# Side-chain replacements in a minibinder against an Lcl C-terminal domain protein

The site on this target, an Lcl C-terminal domain-containing protein from Gammaproteobacteria, posed a mixed chemical problem. Aromatic and aliphatic side chains lay among polar groups and accessible backbone, so a binder had to cover nonpolar surface while accommodating groups that would otherwise hydrogen-bond to water.

Target sequence: MHKANRTPMLTCLLTLLLPAVSTAQTCNTAHLVAATPSSQFTDNNDGTITDKKTKLTWKKCSEAQLWNSNTGECDGIANAYTWQEALAQVPLANSERFAEKTDWRLPSFQELASLVETQCSEPSINLSVFPGTSPEVFWSASPYGSKSDFAHYVNFNIGQISASNKTETYLVRLVRGNVW

The starting binder had 66 residues, with two helices joined by a loop.

Starting sequence: NEELEELREIIDEFEERLEEIADELGVDAPYDPNNPDSQRLLAASMILIAMLDILIDMKQAVEELE

Predicted complex (target, then binder):
Amino acid sequence: MHKANRTPMLTCLLTLLLPAVSTAQTCNTAHLVAATPSSQFTDNNDGTITDKKTKLTWKKCSEAQLWNSNTGECDGIANAYTWQEALAQVPLANSERFAEKTDWRLPSFQELASLVETQCSEPSINLSVFPGTSPEVFWSASPYGSKSDFAHYVNFNIGQISASNKTETYLVRLVRGNVW
Amino acid sequence: NEELEELREIIDEFEERLEEIADELGVDAPYDPNNPDSQRLLAASMILIAMLDILIDMKQAVEELE
């Protein structure tokens, strides 16, 4: 007697088509002080933000987004650029005279890092001031020390400063004001 | 005046040191929350950001003295 009782187990393969999950920003206001409180900034109502602490003026939106003066939001998707393409956004912004200014530039890693909101992650930036900022890596103008094919960046997912090969593609936020 | 110039030199030296520290953080590796090297690099970045905040305060204080 060798009758195996075969139970056909129908494996239900649940194929879930999940949309890309966009996680909400996480902030620890209970244990951390805001590094970039909203009161530190002046909204110029022209798509730019002035940081009263550094005296720098930033574009409100990431490059390739469009500032919407009716909603105060940044419409569209930010582009990713190689480091050379990021530098090329500078003359474009200046030739179009964004916010009637012609002195836009790519920030140094120190200037870009001054926007990190250490209280938050995903992204580590004050979203009330810089709406629609992706939790992604942003290029700085700062070359990496002794290696000319690398440049510094800030990762606004978690507030990380590092450097990458200039052929990588990252987001861009432009700044104007005195270099410090 | 001589005292303000000395303070500016100290601020410049501090800023130069921060740039050296940023270079010593090295080049990117994929962030992995279970990798101690990734955790160390993130912690070093947080320290560097805190030091930058101090540098900004020092520059602002010197500007207020003229």

All structures and effects on binding described here came from prediction, not from laboratory measurement. Each candidate was made from, and compared with, the best design so far.

## 1. D57Y

Binder D57, in helix 2, formed a salt bridge with target K53. In the prediction, D57Y seemed to diminish affinity, and it was not kept. The tyrosine lay against K53, while contacts shifted elsewhere, including the loss of binder E19's packing against target F109. The bulky ring may have disturbed how the binder sat.

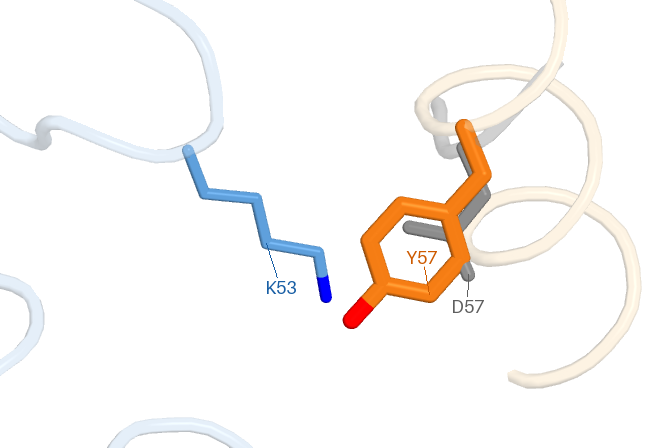
D57Y beside target K53, with the old side chain in gray, the new one in orange and the target in blue. Here and below, any dashes link polar atoms that lie close in one sampled model; some don't hold up in repeat predictions, and the text doesn't count them.

## 2. D23N

Binder D23, in helix 1, hydrogen-bonded to target Y144, G145 and H152 and rested against Y144. The modeled complex suggested that D23N did not appreciably change binding, so aspartate stayed. Asparagine lost the packing but preserved the hydrogen bonds, implying that the negative charge was dispensable.

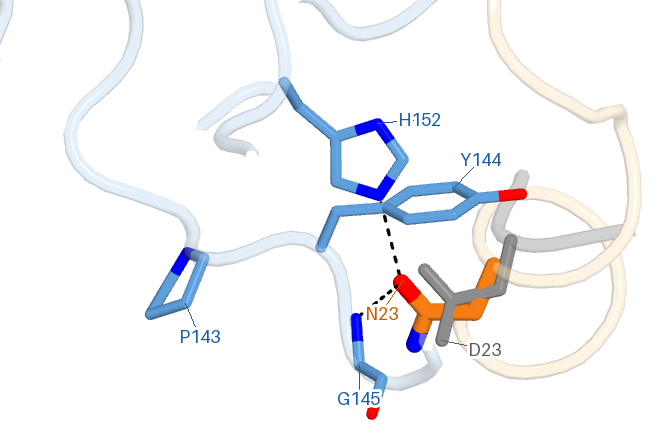
D23N with target P143, Y144, G145 and H152.

## 3. L42F

Binder L42, in helix 2, lay against target I158 and Q160. When L42F was tried, predicted binding dropped, and the replacement was discarded. Phenylalanine retained only the I158 contact. A large, wholly nonpolar ring may have been a poor match for this target loop.

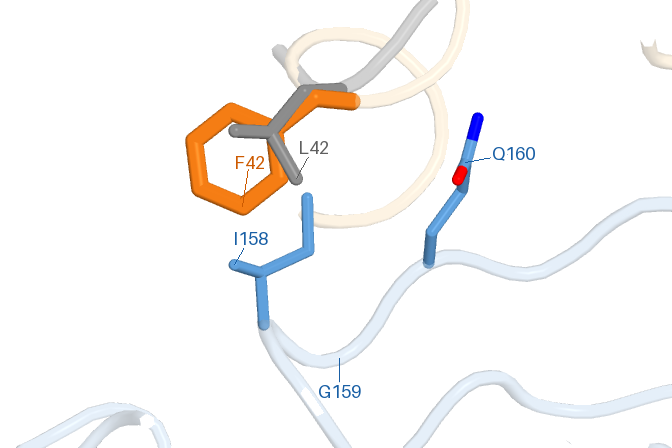
L42F with target I158, G159 and Q160.

## 4. L48A

Binder L48, in helix 2, made a nonpolar contact with I161 on a target strand. The model suggested that L48A hindered recognition of the target, so leucine remained. Alanine scarcely reached I161 and probably left that hydrophobic side chain less well covered.

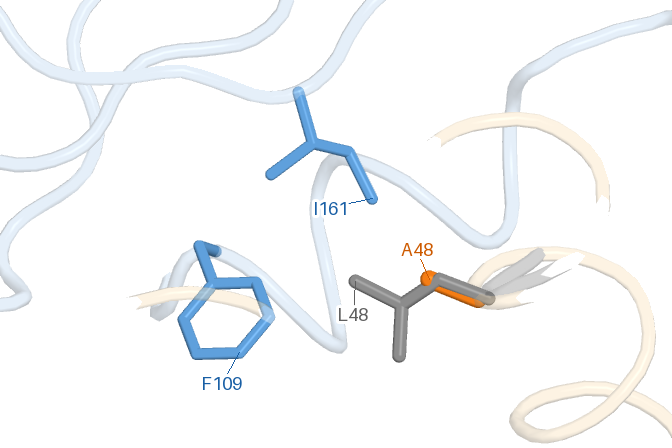
L48A with target F109 and I161.

## 5. L52Y

Binder L52, in helix 2, contacted target Q110 and W180. The L52Y candidate was predicted to bind worse and was dropped. Tyrosine met target F109 and Q110, while W180 instead engaged binder R8 and D12, and binder G26 lost its backbone hydrogen bond to target S162. The larger side chain may have forced a less favorable arrangement despite the new contacts.

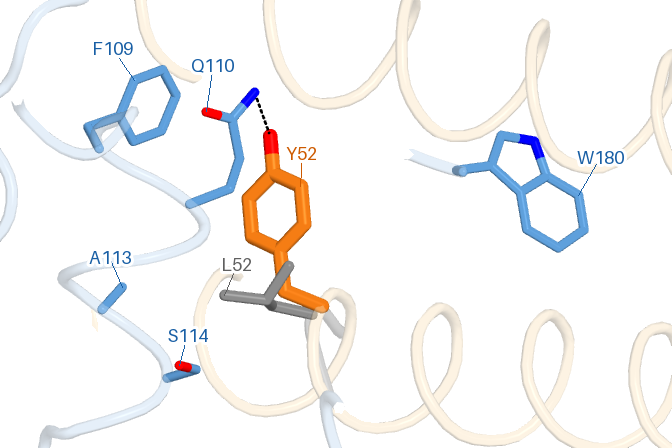
L52Y with target F109, Q110, A113, S114 and W180.

## 6. L48Q

L48Q put a polar side chain in place of the binder leucine that covered target I161. For this binder, the replacement was predicted to hinder binding, and it was set aside. Glutamine still reached I161, but binder I49 no longer did. Together with the alanine result, this suggested that the position needed both bulk and nonpolar character.

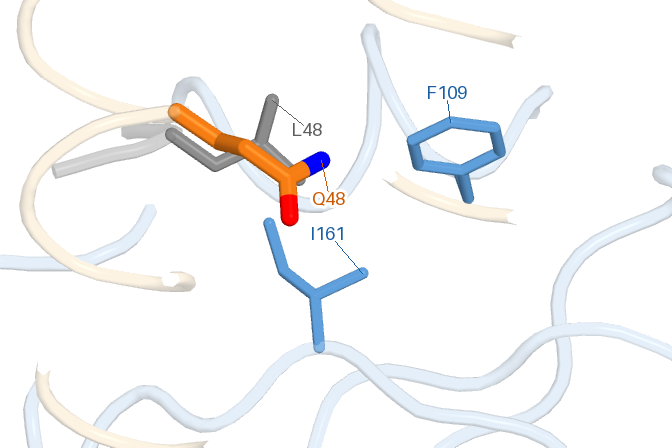
L48Q with target F109 and I161.

## 7. L42H

L42H replaced the binder leucine that touched target I158 and Q160. It seemed to enhance predicted affinity, and this candidate became the best design so far. Histidine stayed against I158 and hydrogen-bonded to its backbone. Elsewhere, binder I49 reached target G159, and binder Q60 engaged target K53. Unlike leucine or phenylalanine, histidine could offer the loop a polar partner as well as packing, which probably accounted for the difference.

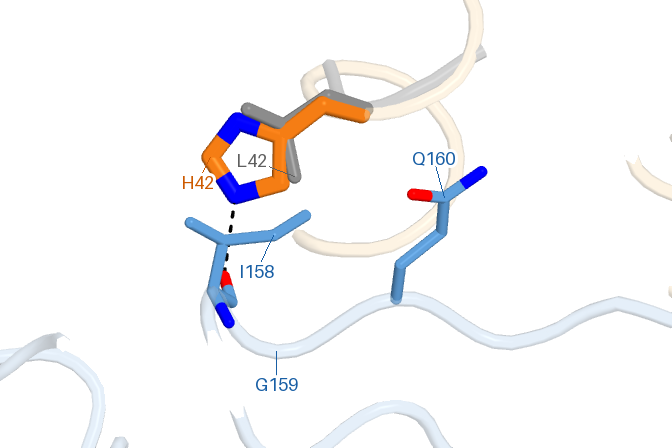
L42H with target I158, G159 and Q160.

## 8. Y31E

Y31, in the binder loop, leaned on target I158. The modeled complex suggested that Y31E left binding about the same, and tyrosine was retained. Glutamate hydrogen-bonded to target N155 instead, and binder D28 gained a hydrogen bond to target S164. These polar contacts may have offset the lost packing.

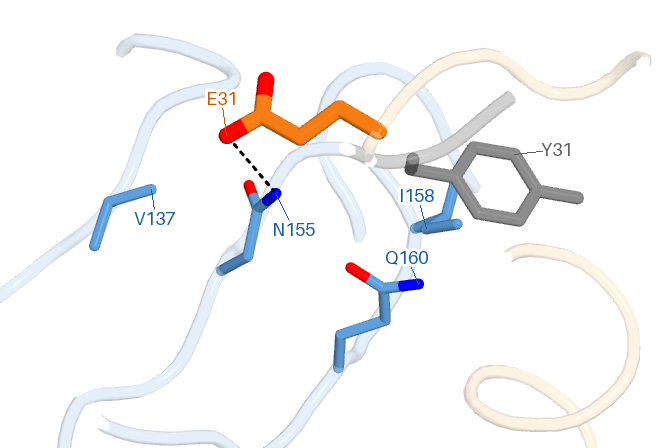
Y31E with target V137, N155, I158 and Q160.

## 9. K59R

Binder K59, late in helix 2, lay against target W180. When K59R was tried, modeled binding held steady, so lysine stayed. Arginine maintained the contact, although binder Q60 lost its hold on target K53. Either long, positively charged side chain apparently suited the tryptophan ring.

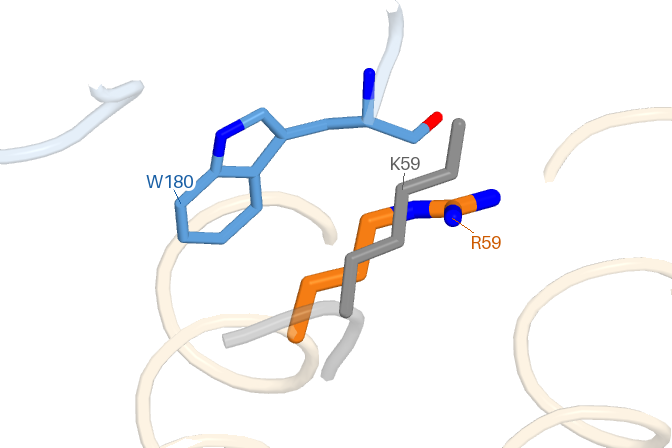
K59R with target W180.

## 10. M46R

Binder M46, in helix 2, touched the target loop residues T118 and G159. The model suggested that M46R enhanced recognition of the target, and it was carried forward with L42H. Arginine rested against T118 and hydrogen-bonded to the backbones of target T118 and I158. Binder H42 gained contact with target Q160, while binder D53 lost its salt bridge to target K53. Arginine is well suited to backbone carbonyls, but these contacts alone did not establish the cause of the gain.

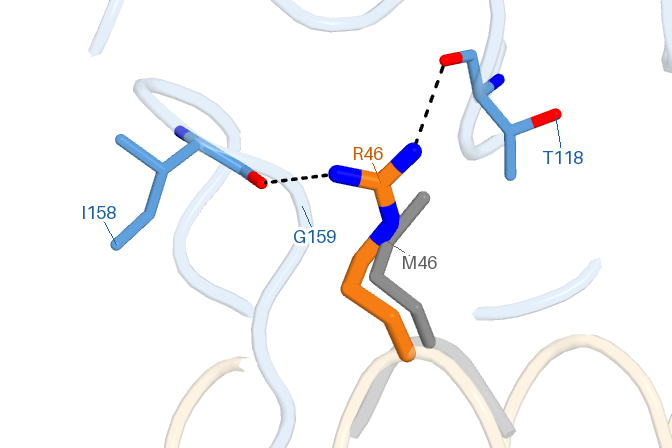
M46R with target T118, I158 and G159.

## 11. G26A

In the best design so far, binder loop residue G26 only grazed target Y144, S162 and A163. The G26A candidate was predicted to bind better and was kept, along with L42H and M46R. Alanine settled against those same residues. Binder V27 exchanged its packing against target Y144, F150 and A163 for a backbone hydrogen bond to S162, and binder D28 reached F150. The added methyl group probably filled a small space, and it may also have restricted the loop's flexibility.

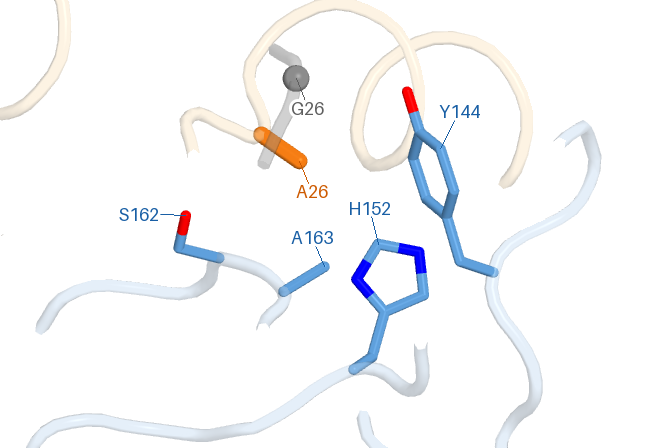
G26A with target Y144, H152, S162 and A163.

## 12. R46F

Binder R46 hydrogen-bonded to the backbones of target T118 and I158 and by now lay against both T118 and G159. For this binder, R46F was predicted to be binding-neutral, so arginine remained. Phenylalanine kept the packing without the hydrogen bonds, suggesting that neither those bonds nor the positive charge was essential.

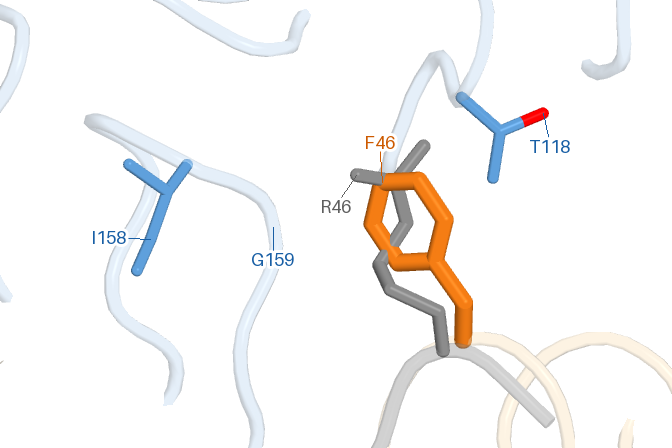
R46F with target T118, I158 and G159.

## 13. A22V

Binder A22, in helix 1, sat against target F109. A22V seemed to diminish predicted affinity sharply and was rejected. Valine touched target H152 as well as F109, but binder R8, I11 and D12 all lost the contacts they had by then with target W180. The branched side chain probably crowded a close-fitting spot and displaced the earlier part of the helix.

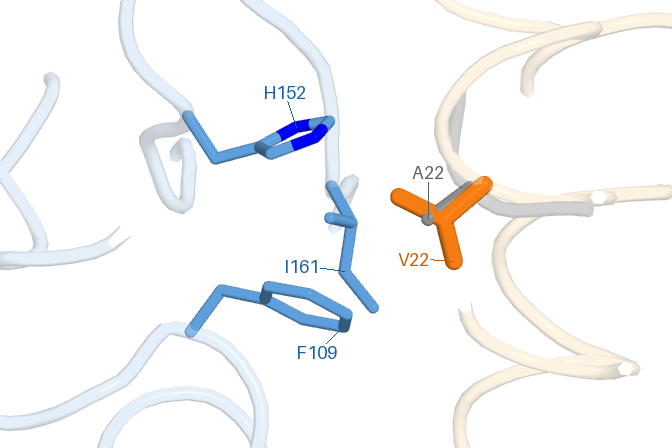
A22V with target F109, H152 and I161.

## 14. R46K

R46K preserved the charge of the binder arginine that contacted target T118, I158 and G159. The modeled complex suggested essentially unchanged binding, and arginine was retained. Lysine only brushed I158 and G159 and lacked the hydrogen bonds. The contacts therefore did not explain why lysine and phenylalanine both matched arginine when methionine had fallen short.

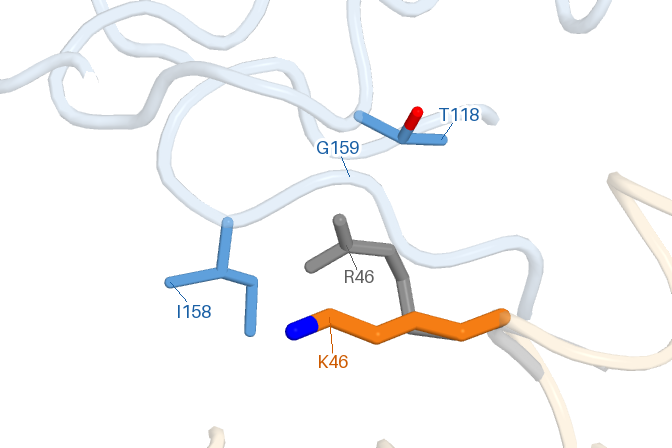
R46K with target T118, I158 and G159.

## 15. D57S

Binder D57 still formed its salt bridge with target K53. When D57S was tried, predicted binding held steady, and aspartate stayed. Serine made only marginal contact with K53. The salt bridge thus appeared to contribute little, and the earlier tyrosine penalty more likely reflected bulk than lost charge.

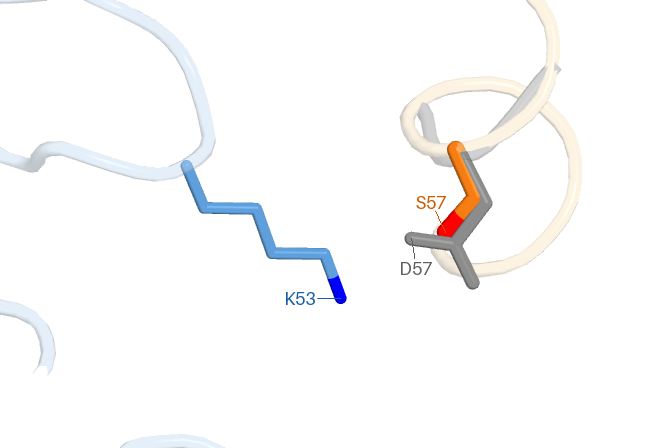
D57S with target K53.

## 16. Y31F

Y31F removed the hydroxyl from the binder ring that rested on target I158. The model suggested that the replacement did not affect recognition of the target, and it was not adopted. Phenylalanine preserved the I158 contact, so the hydroxyl seemed unnecessary.

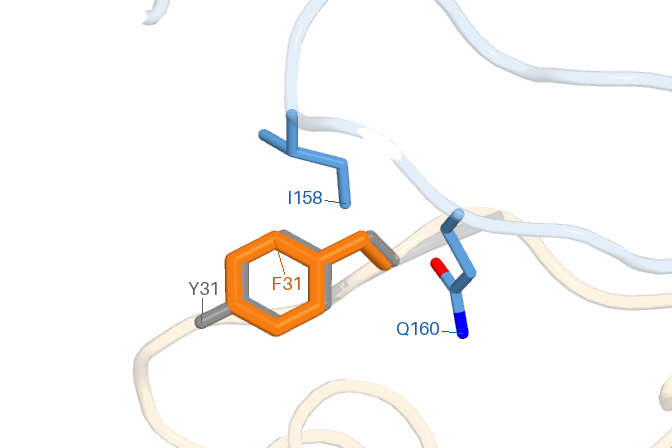
Y31F with target I158 and Q160.

## The resulting design and the target's preferences

The best design overall carried L42H+M46R+G26A. It was predicted to bind far better than the starting design, and its interface was modeled with confidence.

Final sequence: NEELEELREIIDEFEERLEEIADELAVDAPYDPNNPDSQRLHAASRILIAMLDILIDMKQAVEELE

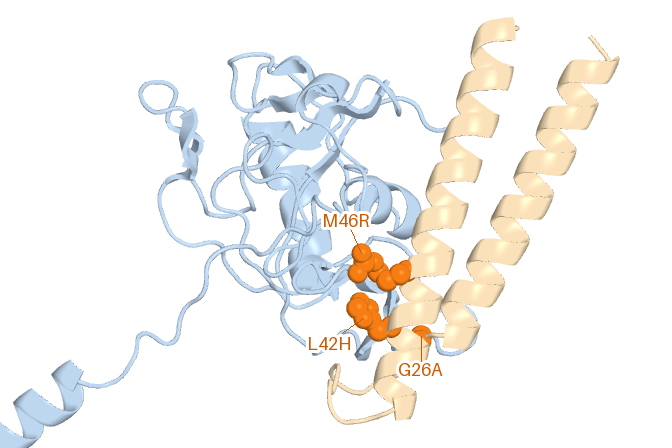
The whole final complex, with the target in pale blue, the binder in pale orange and the side chains changed by L42H+M46R+G26A as orange spheres.

Along binder helix 2, the predictions favored leucine at position 48 against target I161 and at position 52 against target Q110. At position 42 they favored histidine, which could both touch target I158 and hydrogen-bond to its backbone. Position 46 did better with arginine than methionine, although lysine and phenylalanine served about as well as arginine. In helix 1 and the loop, the preference was for alanine, at position 22 against target F109 and at position 26 against target Y144, S162 and A163.

Other binder positions were more permissive in the models: 23 accepted aspartate or asparagine, 31 an aromatic ring or glutamate, 57 aspartate or serine, and 59 lysine or arginine. Binder residues such as E19, S45, I49 and I56 also formed part of the interface but were not varied. The predictions argued against a small or polar side chain at 48, phenylalanine at 42, tyrosine at 52 or 57 and, most strongly, the added bulk of valine at 22.